The target was a response regulatory domain-containing protein from a Verrucomicrobiota bacterium.

Target sequence: MSDHILVVDDEAPTRELLSIYFKRRGCTVSTASTGADALRLVNELPIHLVILDINLGEKASGLDLLEPIKKSRPNVPIILFSGIGLDEKTLQEARQKGAVGYLNKTQPLDQMWAEVQRALHV

Starting nanobody, numbered sequentially along the chain: QVQLQESGGGLVQAGGSLRLSCVASGRSSSMIQTVWFRQAPGKERKFVAAIYGDTGIYAESVKGRFTISRDNAKNTVHLQMNSLKPEDTAVYYCHSDLRYETGSYWGKGTQVTVSS

The two are predicted to dock like this:
Amino acid sequence: MSDHILVVDDEAPTRELLSIYFKRRGCTVSTASTGADALRLVNELPIHLVILDINLGEKASGLDLLEPIKKSRPNVPIILFSGIGLDEKTLQEARQKGAVGYLNKTQPLDQMWAEVQRALHV
Amino acid sequence: QVQLQESGGGLVQAGGSLRLSCVASGRSSSMIQTVWFRQAPGKERKFVAAIYGDTGIYAESVKGRFTISRDNAKNTVHLQMNSLKPEDTAVYYCHSDLRYETGSYWGKGTQVTVSS
């Protein structure tokens, strides 16, 4: 039985890249391009971990999804993923809302994989 | 203003090689990730290869034949395409997120035609 990762990002290239990467690591992968799709999939599928882009387009922030996802699935770890740096206030808000980790898109994929493995084993 | 430009396409015989380039210009020079897609006439755009940091990721149909690489000094990503087949015929697009930008960018595409 493989771990099931949900990748939430509004950019198709990122969703496809991460999907291929995690599948080759032996995971099952689902993707969502919107917050609405992410919430639906979290409720419909046996998701074990969520990778959540903070920037989901002009009207949506991944930070706003932390609380609804944790309410629906309190035991599913959420790792935030961003192409820009986050200030300490935003990082503290993310932790308070239930994020278990944060990754910058400029970090190597091996670092992302290590964070995923850590979050799955807690 | 930031722009992506693909180059290096053209007509080549089956079994031949081409080297595509994707160059980012404008105020930002750091590419966070770069993805190549291709689109054959009347077909959906399909993932070809991506580079994320130093790691290349490939579609199964091109693995072993294509190599993606980055030249940070020139802010350029290359796609080396070897052992080309007629089914590789398509317009190739690059897409990239850039550091310090909130959006993403697409190039206008470069035609690759592989004849038998």

Every structure and every judgement about binding here came from computation, not from experiment.

The first step changed the binder with V35E, Y52F, Y58W and R99I, and predicted binding was weaker. In the starting design, V35 lay against target P13, the Y58 backbone hydrogen-bonded to target R24, and R99 grazed target T106. Binder Y52 rested on target L17, K105 and L109 and hydrogen-bonded to the K105 backbone. The variant could not be placed reliably, so its contacts were unknown. A charge beside proline or the missing tyrosine hydroxyl may have hurt, but neither was tested alone. The starting design remained the current lead.

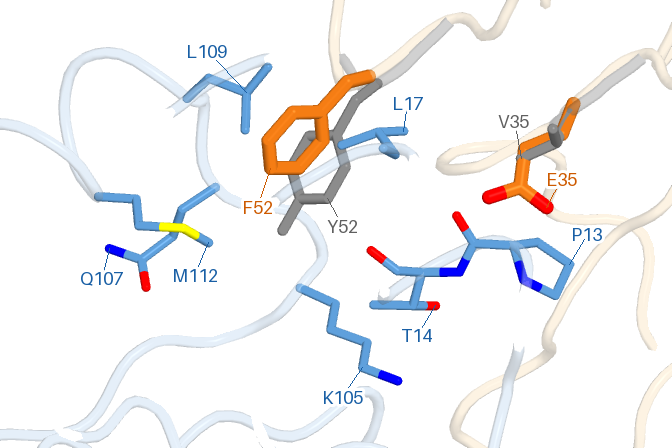
Y52F and V35E laid onto the earlier pose near target P13, L17 and K105, with old side chains gray, new ones orange and target residues blue. Here and below, any dashes link polar atoms that lie close in one sampled model; only those that persist from model to model count as bonds in the text.

Y52Q, made alone in CDR2, was predicted to be advantageous and gave the current lead. Glutamine gave up the ring's contact with target L17, stayed against K105 and L109, and hydrogen-bonded to the backbone of target Q107 instead of K105. Binder Q33 now touched target L17, and binder T55 bonded to the target L109 backbone. A slim, flexible amide may have suited this loop's exposed backbone better than a bulky ring.

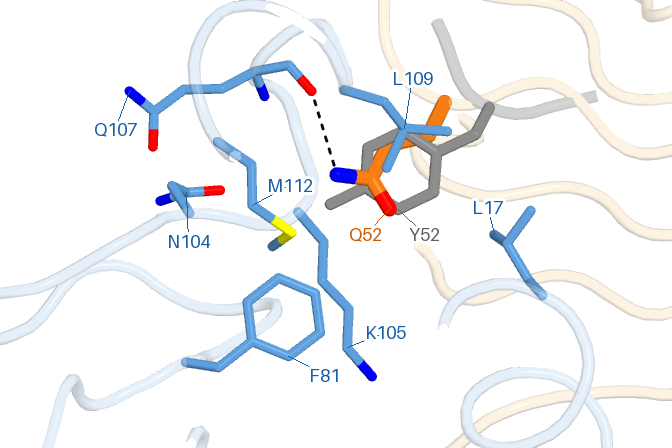
Y52Q among target L17, K105, Q107 and L109.

Next came I32T and D97R, whose predicted effect was strongly positive; both were carried forward. In CDR3, D97 had formed a salt bridge with target K105. Arginine paired with target E11 instead and lay along K105 and T106, despite the lysine's like charge. In CDR1, I32 had touched target G83, K105 and T106, while threonine kept only T106. Arginine's long reach to E11 was a plausible source of the gain, though the two changes were not separated.

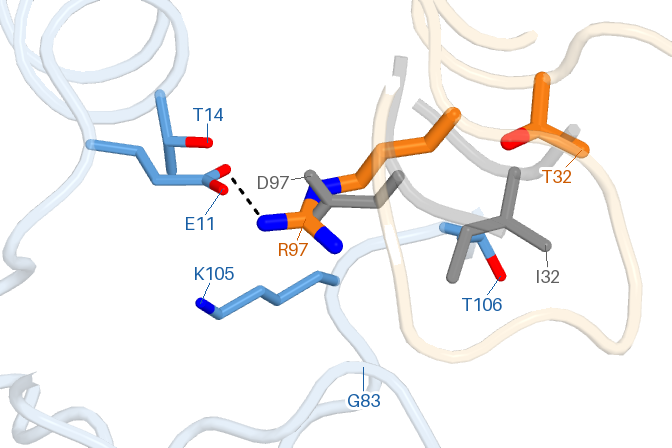
D97R and I32T with target E11, G83, K105 and T106.

With I57L and E101N, the design was expected to be a stronger binder and became the current lead. Like isoleucine, leucine at CDR2 position 57 touched target I20 and Y21, but it traded L109 for L17. Binder V35 also reached target L17, and binder K63 no longer sat close to the like-charged target R24. Position 101 only brushed target G83 and I84 before and after. Leucine's branching may have fitted the helix's nonpolar face better, although removing the charge at 101 could also have helped.

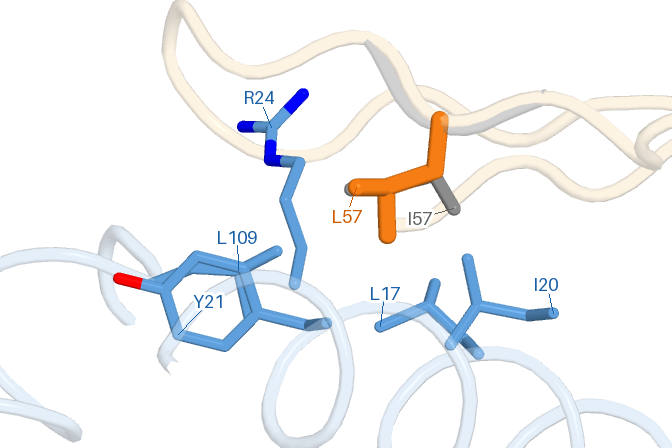
I57L beside target L17, I20, Y21 and L109.

G53Y with Y58F was predicted to be tolerated, without a gain, and the current lead stood. Glycine 53 in CDR2 had no stable contact, whereas tyrosine lay on target Q107 and P108 and hydrogen-bonded to the T106 backbone. Either ring at binder position 58 only grazed target I20. The hydrogen bond from binder Q33 to target T14 disappeared, perhaps offsetting the new contacts.

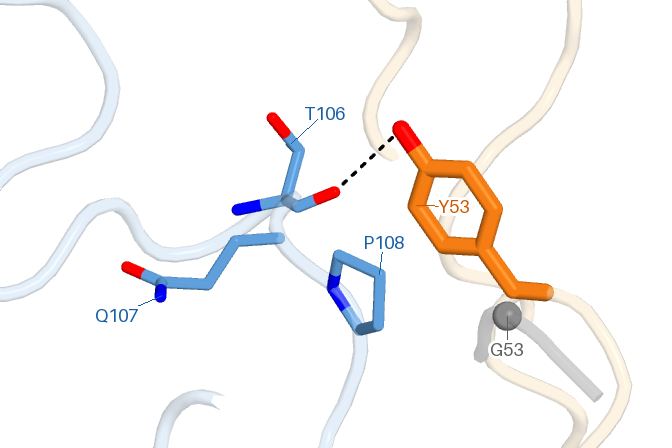
G53Y next to target T106, Q107 and P108.

Pairing G53Y with G56E left predicted binding about the same, and neither was kept. Tyrosine again bonded to the target T106 backbone, lying along T106 to P108. The backbone of binder G56 had hydrogen-bonded to target R24, but glutamate hardly reached that arginine, so opposite charges yielded no salt bridge. Binder Q52 gained contacts with the target loop, while T32, Q33 and V35 each gave up an interaction.

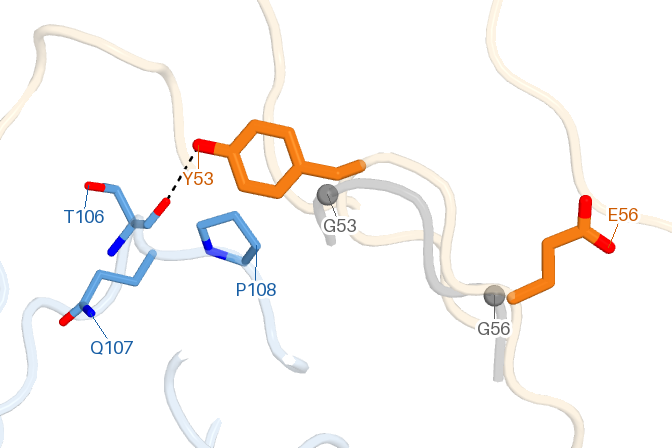
G53Y and G56E, shown with target T106, Q107 and P108.

G53Y by itself also had a neutral predicted effect and was not adopted. The tyrosine sat as before, and binder Q52 again gained target P108 and a bond to the L109 backbone. In exchange, binder T32, Q33 and V35 lost target T106, T14 and L17, respectively. The tyrosine thus seemed to trade CDR1 contacts for CDR2 contacts, and its earlier companions, Y58F and G56E, apparently mattered little.

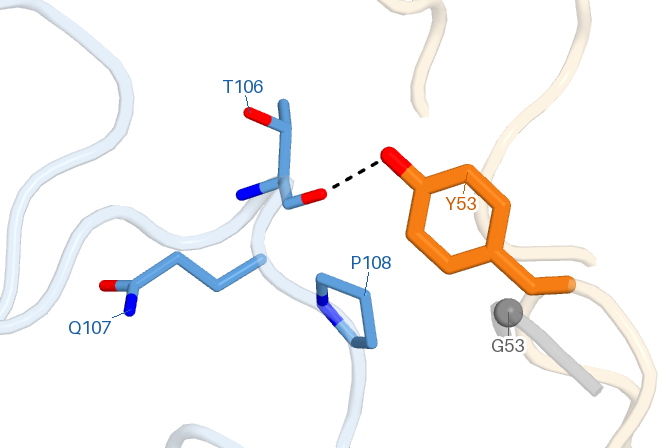
G53Y alone, beside target T106, Q107 and P108.

The following step combined T32M, G56A, R97S and N101W, and predicted binding was much weaker. Methionine added target G83 to its position's contact with T106, but the other new residues held no stable contacts. Serine could not replace the salt bridge from binder R97 to target E11, and alanine lost the backbone bond to target R24. Since G56E had been tolerated, losing the arginine was the likelier cause.

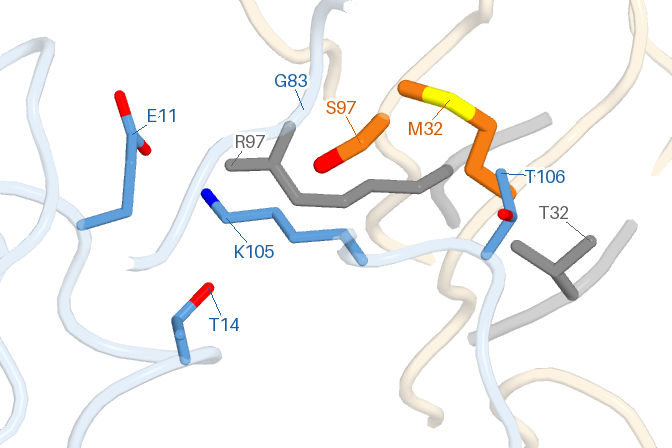
R97S and T32M near target E11, G83, K105 and T106.

Q52N with T102P was predicted to be damaging. The shorter amide kept the bond to the target Q107 backbone, exchanged the K105 backbone for that of L109, and touched P108. In CDR3, proline lost the contact that threonine had made with target I84. Binder Q33 also let go of target T14, and binder V35 and A50 of target L17. The new hold on the loop apparently did not repay these losses.

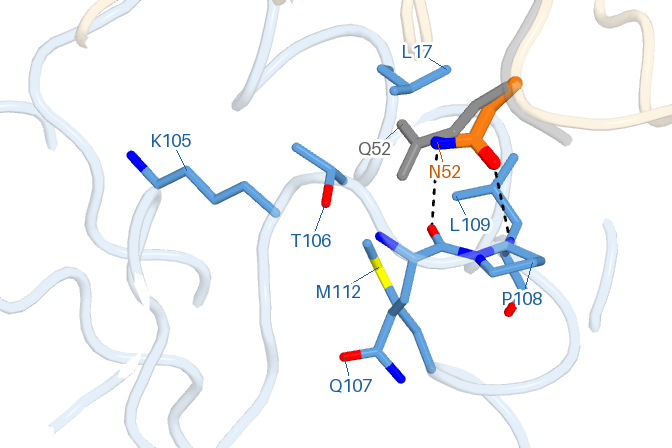
Q52N with target L17 and the loop from K105 to L109.

For Q33N and S104Y, the predicted effect was strongly negative. Binder Q33 had hydrogen-bonded to target T14 and touched L17, while binder S104 had hydrogen-bonded to target E11. No dependable model of the new complex emerged. Asparagine may have been too short, or tyrosine too large for the serine's place beside E11.

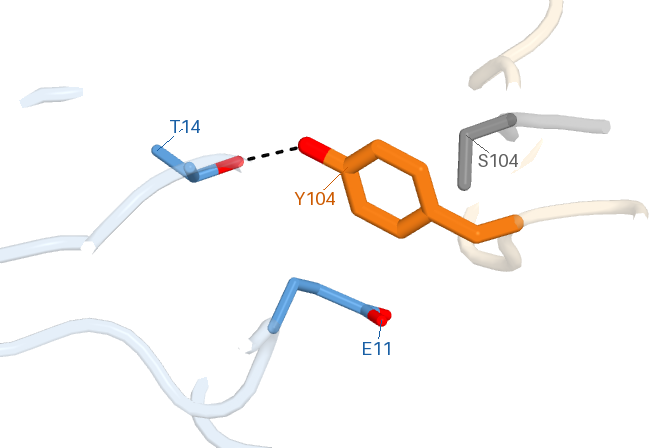
S104Y near target E11 and T14.

A variant carrying V35R and T102I was expected to be a far weaker binder. Valine had sat against target P13 and L17, and threonine against target I84. The variant's placement was uncertain, but a long, charged arginine would plausibly fit poorly on the small nonpolar patch that valine had covered.

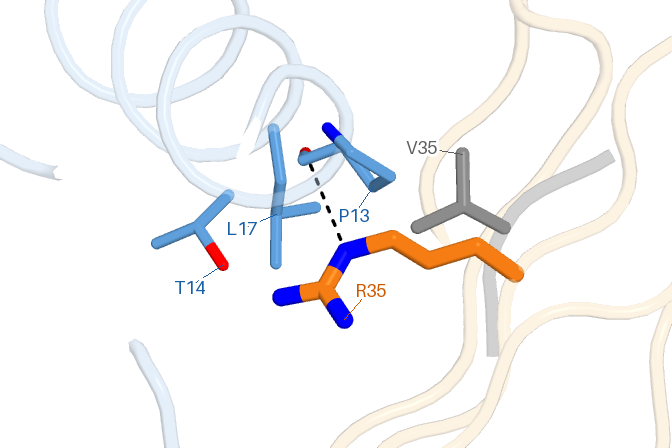
V35R beside target P13, T14 and L17.

A50L, G56Y, R97H and L98E together were predicted to be severely damaging. In the current lead, A50 touched target L17, the G56 backbone bonded to target R24, R97 paired with target E11, and L98 skimmed target T106. Without a trustworthy pose, the cause stayed open. Histidine lacks arginine's reach and dependable charge, and the larger residues at 50 and 56 may have crowded the helix.

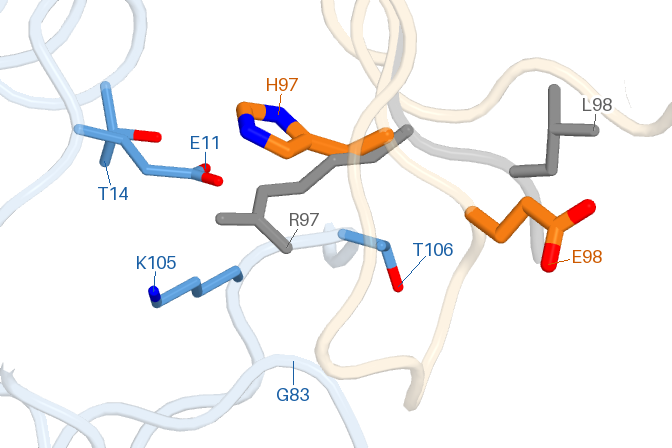
R97H and L98E laid onto the earlier pose near target E11, K105 and T106.

After Q33Y, Q52T, L57M and L98N, predicted binding was far weaker. These changes disturbed several regions at once: binder Q33 had met target T14 and L17, binder Q52 the backbone of target K105 and Q107, and binder L57 the helix around target I20. The new contacts could not be resolved. Threonine may have fallen short of the loop backbone, but no single change could be blamed.

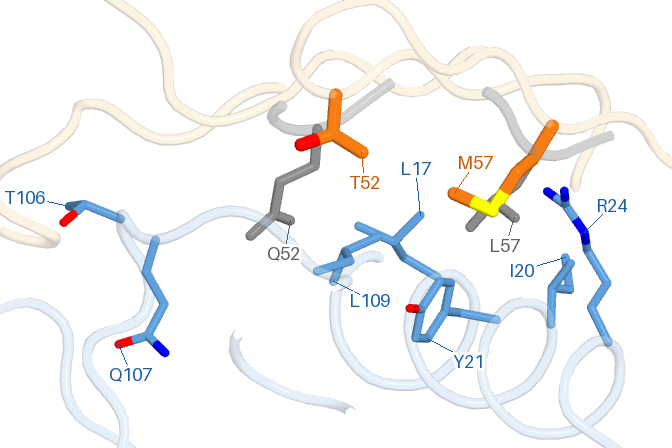
L57M and Q52T among target L17, I20, Y21, Q107 and L109.

G53V and T55P, both in CDR2, had a large negative predicted effect. Valine gained a contact with target P108, but proline lost threonine's contacts with target Y21 and L109. Binder Q33, V35 and F37 each lost a helix contact, and binder K63 moved back near target R24. A new hydrogen bond from binder R97 to target T14 did not compensate. Proline's rigid backbone may have distorted the CDR2 turn.

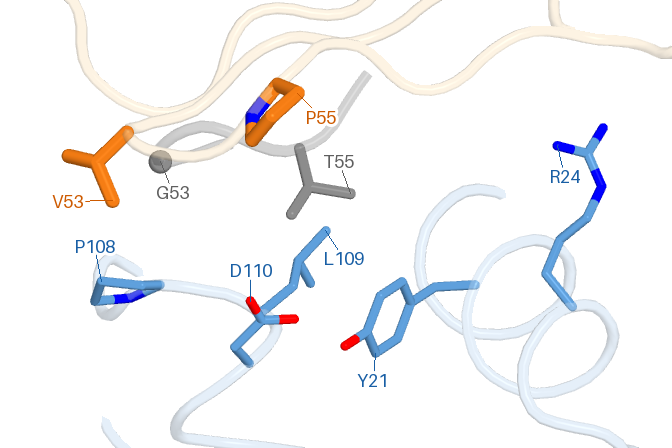
T55P and G53V with target Y21, P108 and L109.

Q52E with R97Q was predicted to be highly damaging. The variant had no reliable pose, leaving only the old contacts as a guide. Glutamate cannot donate hydrogen bonds to backbone carbonyls, as binder Q52 probably did at target K105 and Q107. Neutral glutamine likewise cannot form arginine's salt bridge with target E11. Either loss could have mattered.

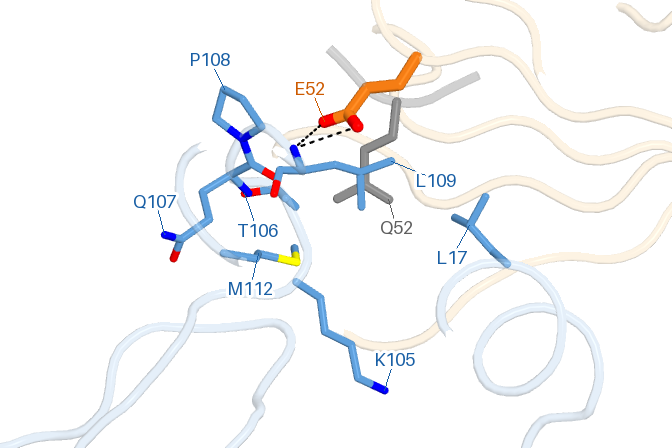
Q52E beside target K105, Q107 and L109.

Introducing V35T and R97G made predicted binding much weaker. Glycine retained none of arginine's contacts with target E11 and K105. Threonine, similar to valine in shape but more polar, only grazed target P13 and lost L17. Binder Q52 shifted its bonding from target K105 to L109, and binder Q33 and A50 lost helix contacts. The result again pointed to R97, without isolating it.

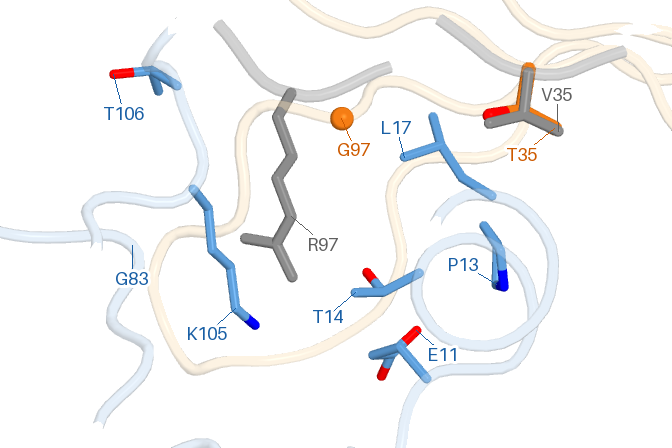
R97G and V35T near target E11, P13, L17 and K105.

The design with L57R and N101D was expected to be a much weaker binder. Leucine had covered target L17, I20 and Y21, whereas binder N101 was peripheral. The variant could not be positioned with confidence, but a charge on that nonpolar surface, near the positive target R24, was a likely liability.

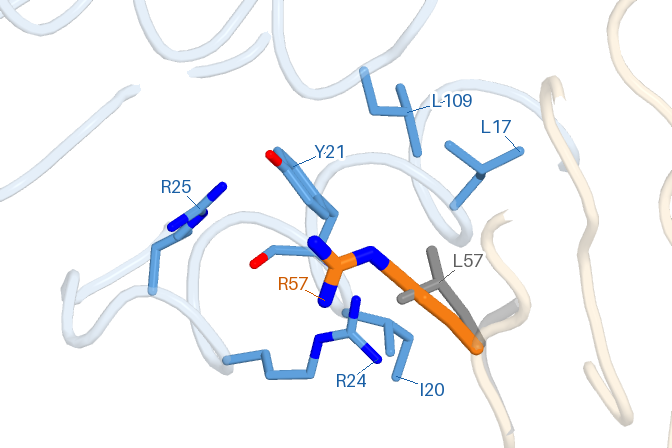
L57R laid onto the earlier pose among target L17, I20, Y21 and R24.

L57G and S104T also had a strongly negative predicted effect, and no convincing complex was obtained. Glycine removed the side chain that had covered the target helix and probably loosened CDR2. Threonine kept a hydroxyl, though its extra methyl group might have disturbed the bond to target E11.

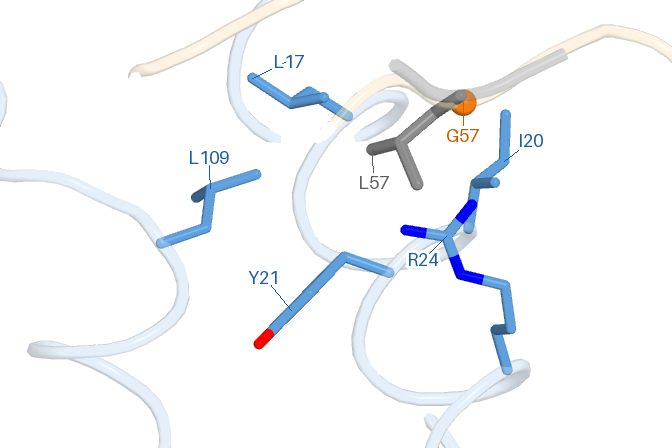
L57G with target L17, I20 and Y21.

The next step brought together M31I, Q52N, G53Y and T102P; predicted binding was stronger, and all were kept. Binder N52 bonded to the backbone of target Q107 and L109 and lay against P108 and L109. Binder Y53 bonded to the target T106 backbone and covered T106 to P108. This time P102 preserved the contact with target I84, while position 31 had no stable contact before or after. Binder T32, Q33 and V35 lost target T106, T14 and L17, respectively.

G53Y had been neutral, and Q52N with T102P damaging, so the changes seemed to depend on one another. Asparagine and tyrosine may have fitted the loop best as neighbours, but the contacts did not settle this or exclude an indirect role for M31I.

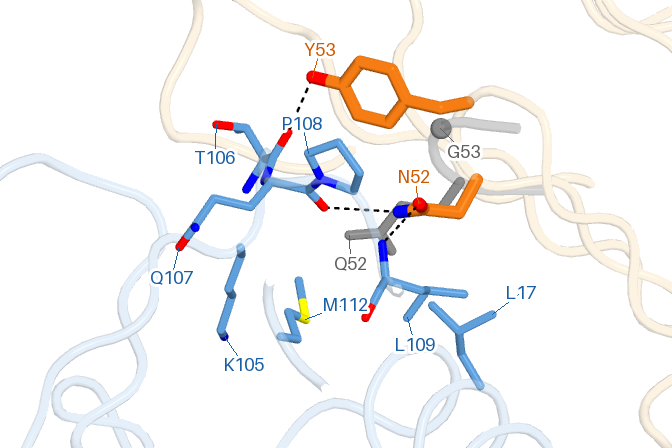
Q52N and G53Y along target K105, T106, Q107, P108 and L109.

That design was the best overall, with a confidently modelled interface and far stronger predicted binding than the start. It carried M31I, I32T, Y52N, G53Y, I57L, D97R, E101N and T102P.

Final sequence: QVQLQESGGGLVQAGGSLRLSCVASGRSSSITQTVWFRQAPGKERKFVAAINYDTGLYAESVKGRFTISRDNAKNTVHLQMNSLKPEDTAVYYCHSRLRYNPGSYWGKGTQVTVSS

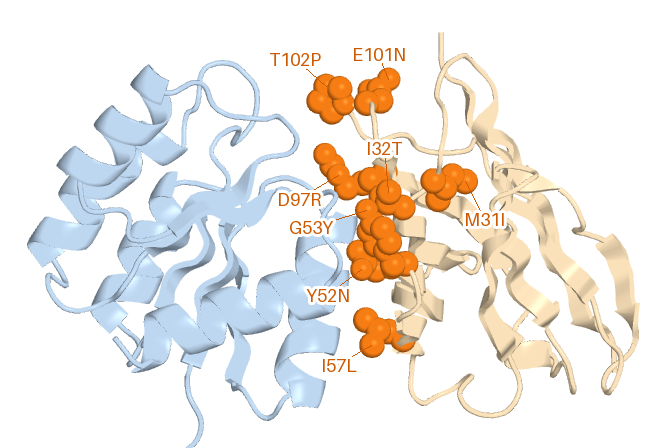
The whole final complex, with the target pale blue, the binder pale orange and side chains that differ from the start as orange spheres.

The predictions favored a binder that covered the target's helix with nonpolar side chains. Binder V35, F37, H95 and W106 gathered around target P13, F47 lay on target E16 and I20, and L57 met target I20, Y21 and R24. Binder T55 spanned target Y21 and L109. Along the target loop from T106 to L109, they favored backbone hydrogen bonds from a neutral amide at binder position 52, with asparagine preferred only in the combination that included Y53. At target E11, they favored a long, positive arginine at binder position 97 and a small hydroxyl-bearing serine at 104.

The predictions disfavored variants with a charge at binder positions 35, 52 or 57, glycine at 57, proline at 55, or a replacement for R97 or S104, although each of these was tried alongside other changes. Extra contacts on the target loop brought no automatic predicted gain when contacts on the helix were lost in return.